# Shaping a nanobody against a Yersinia amidohydrolase

A loop phenylalanine stands out in this binding site on N(4)-acetylcytidine amidohydrolase from Yersinia pseudotuberculosis serotype IB. It shares the surface with an acidic loop, several arginines and a hydrophobic helical patch.

Target sequence: MNREITFFGRFEADILADRKTITIRDSSESDFRSGEVLRVCRNEDGVFFCHIKVKSVTPVTLDGLSERHAEQENMSLDELKKVIKAIYPGLDRFYVIEFTRC

Starting nanobody sequence: EVQLVESGGGLVQAGGSLRLFCAASGFISDFERSAWLRQAPGKRREWVAMIFRNDFTFYADSVKDRFTISRDNAKNTVSLQMNSLKPEDTAIYFCAATRPPPSSPNRAHRHWGQGTQVTVSS

All structures and binding outcomes here are computed, and none has been checked by experiment. Each variant is made from the current lead and compared with it.

## The CDR1 and CDR3 loops

Binder Arg33, in CDR1, rests against target Phe8 and hydrogen-bonds to Asn43. If the R33Y variant were built, would it be predicted to bind better than the starting design?

Result: Most likely, yes, and R33Y is carried forward. Tyr33 keeps both contacts and also packs against target Asn43 and Glu44, although binder Trp47 loses its hydrogen bond to Glu44. A ring with a polar tip may suit this meeting of aromatic and polar surfaces.

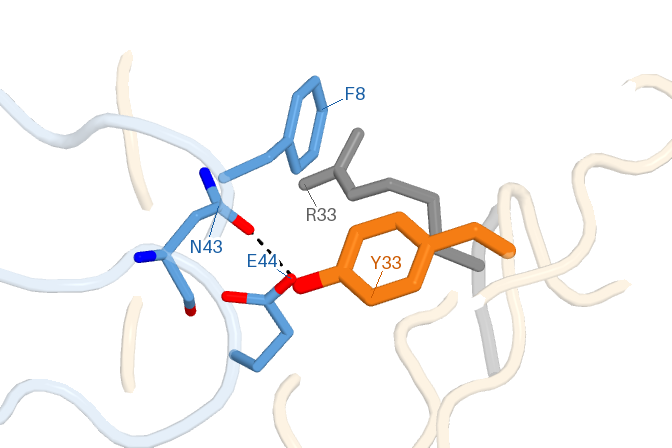
R33Y is shown with the old side chain gray, the new one orange, and target Phe8, Asn43 and Glu44 blue. The close-ups each come from a single predicted structure, whose polar contacts are dashed; the description keeps to bonds found in a majority of the models.

Binder Ala35 grazes target Glu44, while Ser104 has no stable partner. Is A35Y/S104N harmful or helpful to the complex?

Result: Neither; it is predicted to be roughly neutral, so the lead stands. Tyr35 packs against Glu44 and hydrogen-bonds to its backbone, but binder Tyr33 loses packing there, perhaps cancelling the gain.

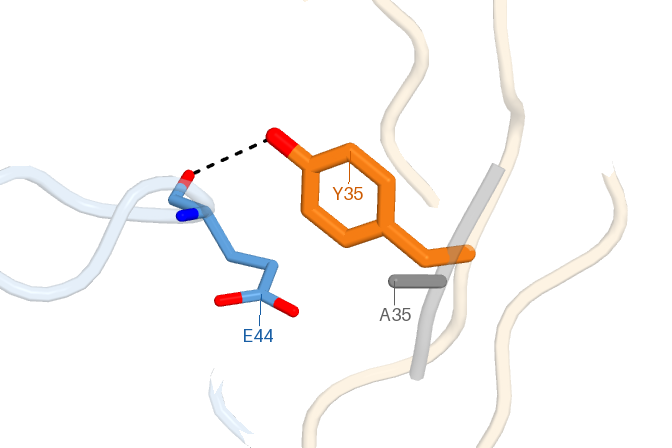
A35Y is shown beside target Glu44.

In CDR3, binder Pro105 brushes target Glu29, next to the unengaged Ser104. If S104P/P105S is introduced, does modelled binding go down?

Result: No, predicted binding holds steady, and the pair is set aside. Pro104 now meets Glu29, while Ser105 makes no lasting contact.

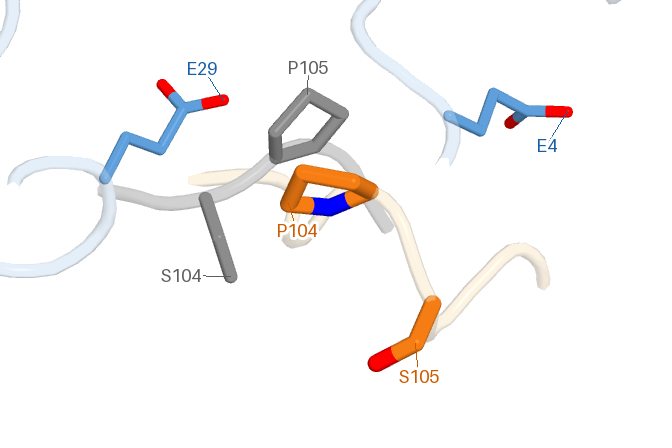
S104P/P105S appears near target Glu4 and Glu29, with the old binder laid onto the new pose.

Binder Arg110 lies against target Asn43 and hydrogen-bonds to its backbone, while Ala35 just reaches target Glu44. Would A35H/R110H be expected to beat the current lead?

Result: Probably not; they would be even, and neither replacement is kept. Both histidines contact Glu44, and His110 bonds to the backbones of Asn43 and Glu44. Binder Tyr33 loses its hold on those residues, again suggesting a trade.

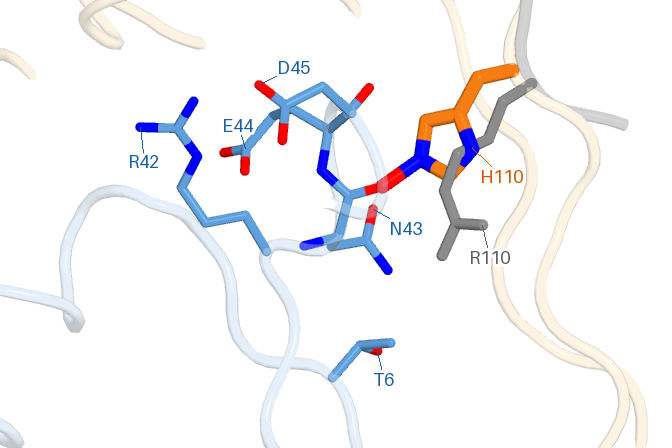
R110H is shown with target Arg42, Asn43, Glu44 and Asp45.

Binder Arg107, in CDR3, has no lasting contact with the target. Does R107S harm or help?

Result: The modelled effect is neutral, and the lead is unchanged. Ser107 is equally unengaged, and new contacts from binder Asn106 to target Glu4 and Thr6 bring no evident benefit.

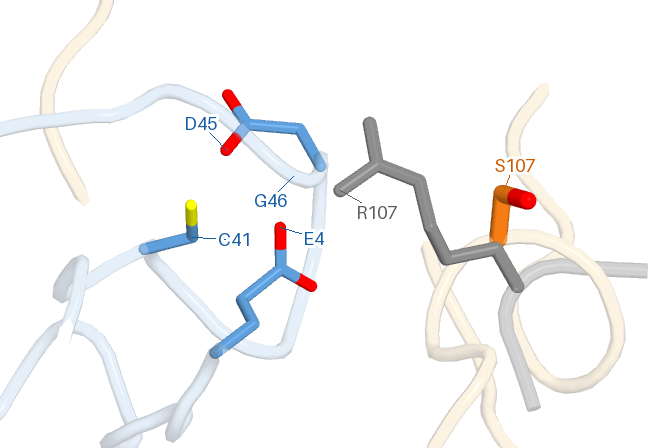
R107S is shown with target Glu4, Cys41, Asp45 and Gly46.

## The CDR2 face

Binder Phe52 nestles against target Phe8, Ala86 and Ile87. Does computed binding fall with F52V?

Result: Yes, it is predicted to drop, so Phe52 stays. Val52 only skims Ala86, and binder Tyr33 gains target Ile87 while losing Asn43 and Glu44. Valine is probably too small to span the hydrophobic surface between loop and helix.

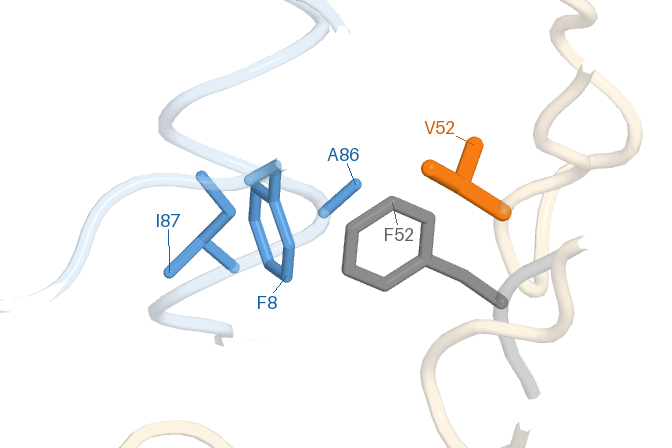
F52V is shown with target Phe8, Ala86 and Ile87.

Binder Met50 also leans on target Phe8. Would an M50W variant outperform the current lead?

Result: Probably not; the two are expected to tie, and Met50 remains. Trp50 reaches target Gly9 and Arg10 and hydrogen-bonds to Glu44. The whole nanobody shifts, so the extra bulk seems to rearrange the interface without improving it.

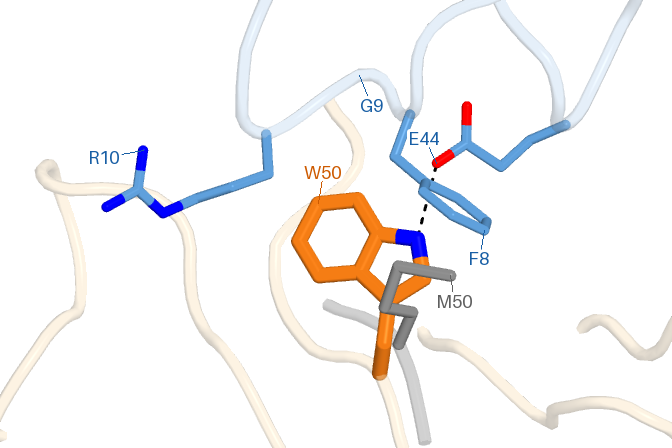
M50W is shown with target Phe8, Gly9, Arg10 and Glu44.

## The middle of CDR3

Binder Ser103 makes glancing contact with target Ser28. Is S103L harmful or helpful?

Result: Neither, by prediction, and it is not adopted. Leu103 finds no steady partner, so its hydrophobic surface probably goes unused.

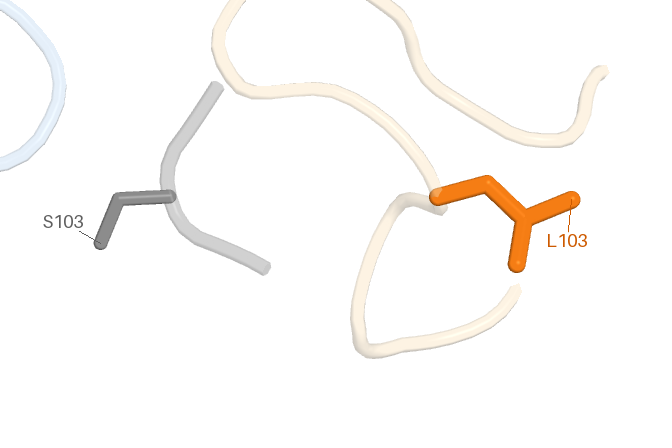
S103L appears with the old binder laid onto the new pose and no target residue near enough to draw.

Binder Pro105 lightly touches target Glu29. Does modelled binding go down with P105S alone?

Result: No, predicted binding goes up, and P105S joins the lead. Serine touches Glu29 just as lightly, so the contacts do not explain the gain. The earlier tie for S104P/P105S suggests that proline at 104 offsets this benefit.

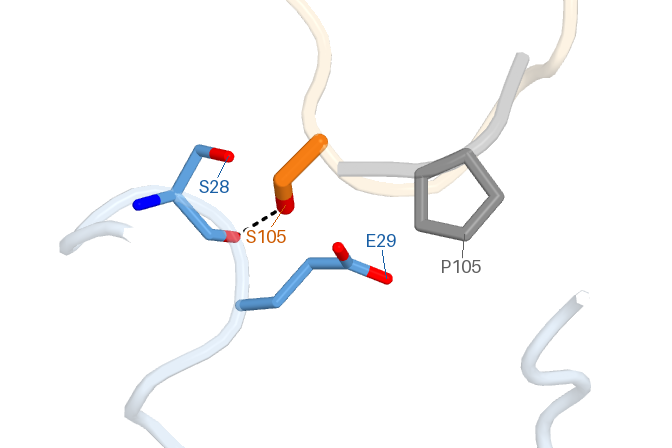
P105S appears near target Ser28 and Glu29, with the old binder laid onto the new pose.

Neither Pro102 nor Arg107 of the binder holds on to the target. Would P102Y/R107S be predicted to beat the current lead?

Result: Most likely, though only slightly, and both are carried forward. Tyr102 settles against target Phe8, Arg25, Asn43 and Ile87, while Ser107 stays free. Since R107S alone is neutral in an earlier lead, the tyrosine's reach is the likelier cause.

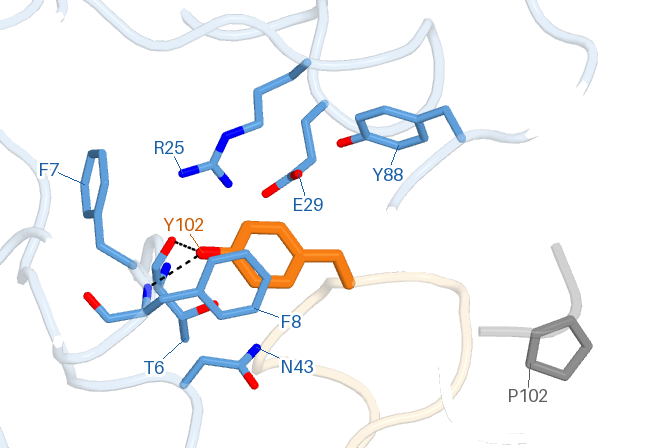
P102Y appears among target Thr6, Phe8, Arg25, Asn43 and Tyr88, with the old binder laid onto the new pose.

## The target's helices and neighbouring loops

Binder Phe56, in CDR2, lies along target Glu79, Lys82 and Val83, while Ser103 has no steady contact. Does F56Y/S103V harm or help the complex?

Result: It is computed to be about neutral, and the lead stands. Tyr56 hydrogen-bonds to Glu79, and Val103 stays unengaged. Binder Thr98 loses its bond to target Asn43 and Tyr102 leaves target Phe8, which may balance the gains.

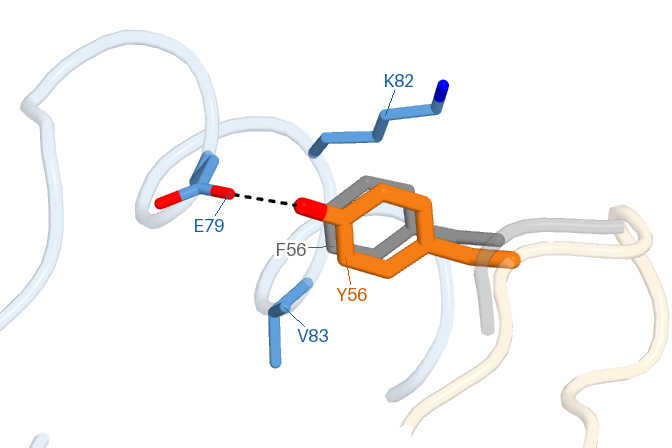
F56Y is shown with target Glu79, Lys82 and Val83.

Binder Phe58 packs against target Arg10 and shares Val83 with Phe56. Does F56Y/F58L weaken predicted binding?

Result: No, modelled binding stays level, and the pair is left behind. Tyr56 covers target Lys82, Val83 and Ala86, while Leu58 retains only Arg10. An aromatic ring at 58 therefore seems dispensable.

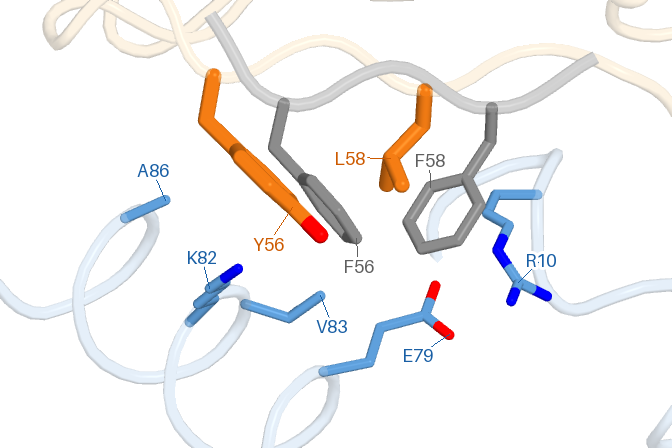
F56Y/F58L is shown with target Arg10, Glu79, Lys82, Val83 and Ala86.

Binder Glu32 skims target Ile87, binder Arg53 skims target Pro89, and Ser103 remains free. Would E32N/R53A/S103V be predicted to bind better than the current lead?

Result: Probably, by a small margin, and all three are kept. Asn32 brushes target Ala86, Ile87 and Pro89, while Ala53 and Val103 make no stable contact. Shedding charges beside a hydrophobic patch might help, but the contacts give no clear explanation and no single replacement can be credited.

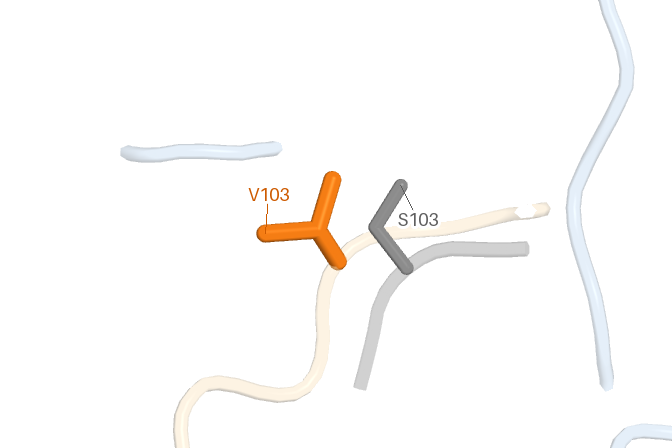
S103V is shown with no target residue near enough to draw.

Binder Asn32 sits at the edge of that patch, and Phe58 still rests on target Arg10 and Val83. Is N32I/F58D harmful or helpful?

Result: Helpful, with a large predicted gain, and this becomes the current lead. Ile32 packs against target Ile87, and Asp58 forms a salt bridge with Arg10. Binder Tyr102 also gains contacts with target Thr6, Phe8 and Arg25. Both replacements plausibly match their partners' chemistry, but their contributions cannot be separated.

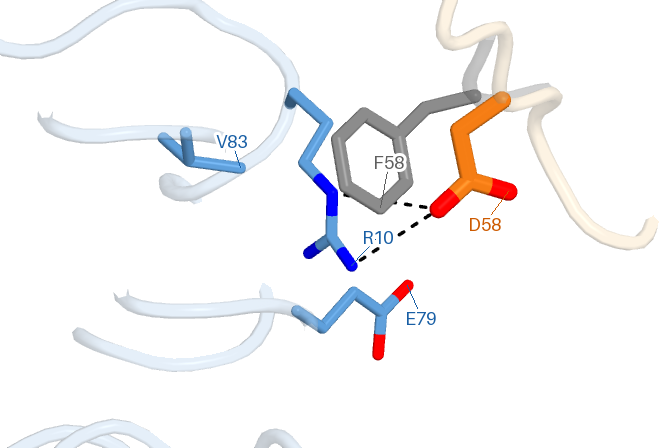
F58D is shown with target Arg10, Glu79 and Val83.

In this lead, binder Ile32 meets target Ile87, while Ser104 now packs against target Ile5 and hydrogen-bonds to Thr6, Arg25 and Glu29. Does predicted binding go down with I32N/S104P?

Result: Yes, it is expected to fall, and the variant is dropped. Asn32 bonds to the backbone of target Ala86. Pro104 makes backbone bonds to target Thr6 and Asn43 and touches Tyr88, while binder Tyr102 loses its bonds to Thr6. Losing the isoleucine's packing, the serine's polar network or both could be responsible.

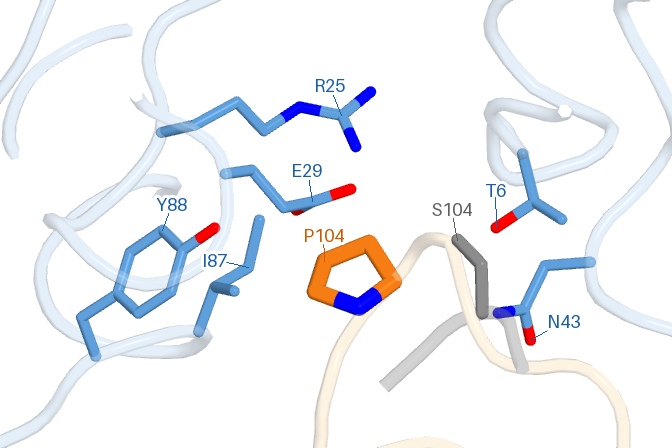
S104P appears among target Thr6, Arg25, Glu29, Asn43 and Tyr88, with the old binder laid onto the new pose.

## The whole interface

The best design is E32I/R33Y/R53A/F58D/P102Y/S103V/P105S/R107S. It has a confidently modelled interface and is predicted to bind far better than the start.

Final sequence: EVQLVESGGGLVQAGGSLRLFCAASGFISDFIYSAWLRQAPGKRREWVAMIFANDFTDYADSVKDRFTISRDNAKNTVSLQMNSLKPEDTAIYFCAATRPPYVSSNSAHRHWGQGTQVTVSS

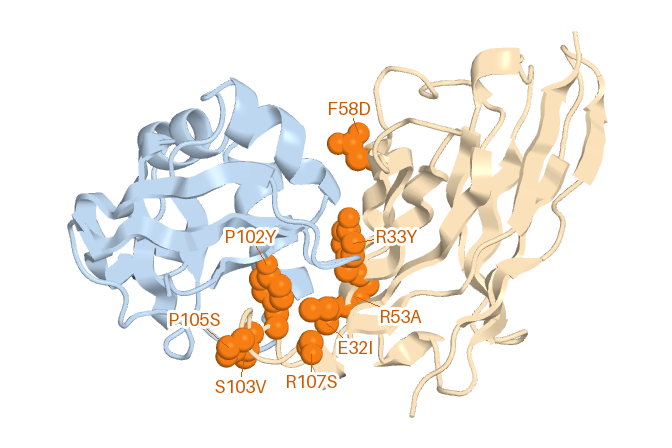
The final complex shows the target in pale blue and the binder in pale orange, with changed side chains as orange spheres.

What does this target want from a binder? The predictions favor aromatic rings around target Phe8, supplied by binder Tyr33, Phe52 and Tyr102, with the tyrosines also hydrogen-bonding nearby. They favor the combination of a hydrophobic residue at binder position 32, against target Ile87, and an acidic one at 58, opposite target Arg10. In CDR3 they lean toward serine at 104, which bonds to target Thr6, Arg25 and Glu29, and at 105, for reasons the contacts leave open.

The models argue against shrinking binder Phe52 to valine or pairing Asn32 with Pro104. Larger side chains at 35 and 50 bring no predicted advantage in the variants tried, apparently because their new contacts displace existing ones.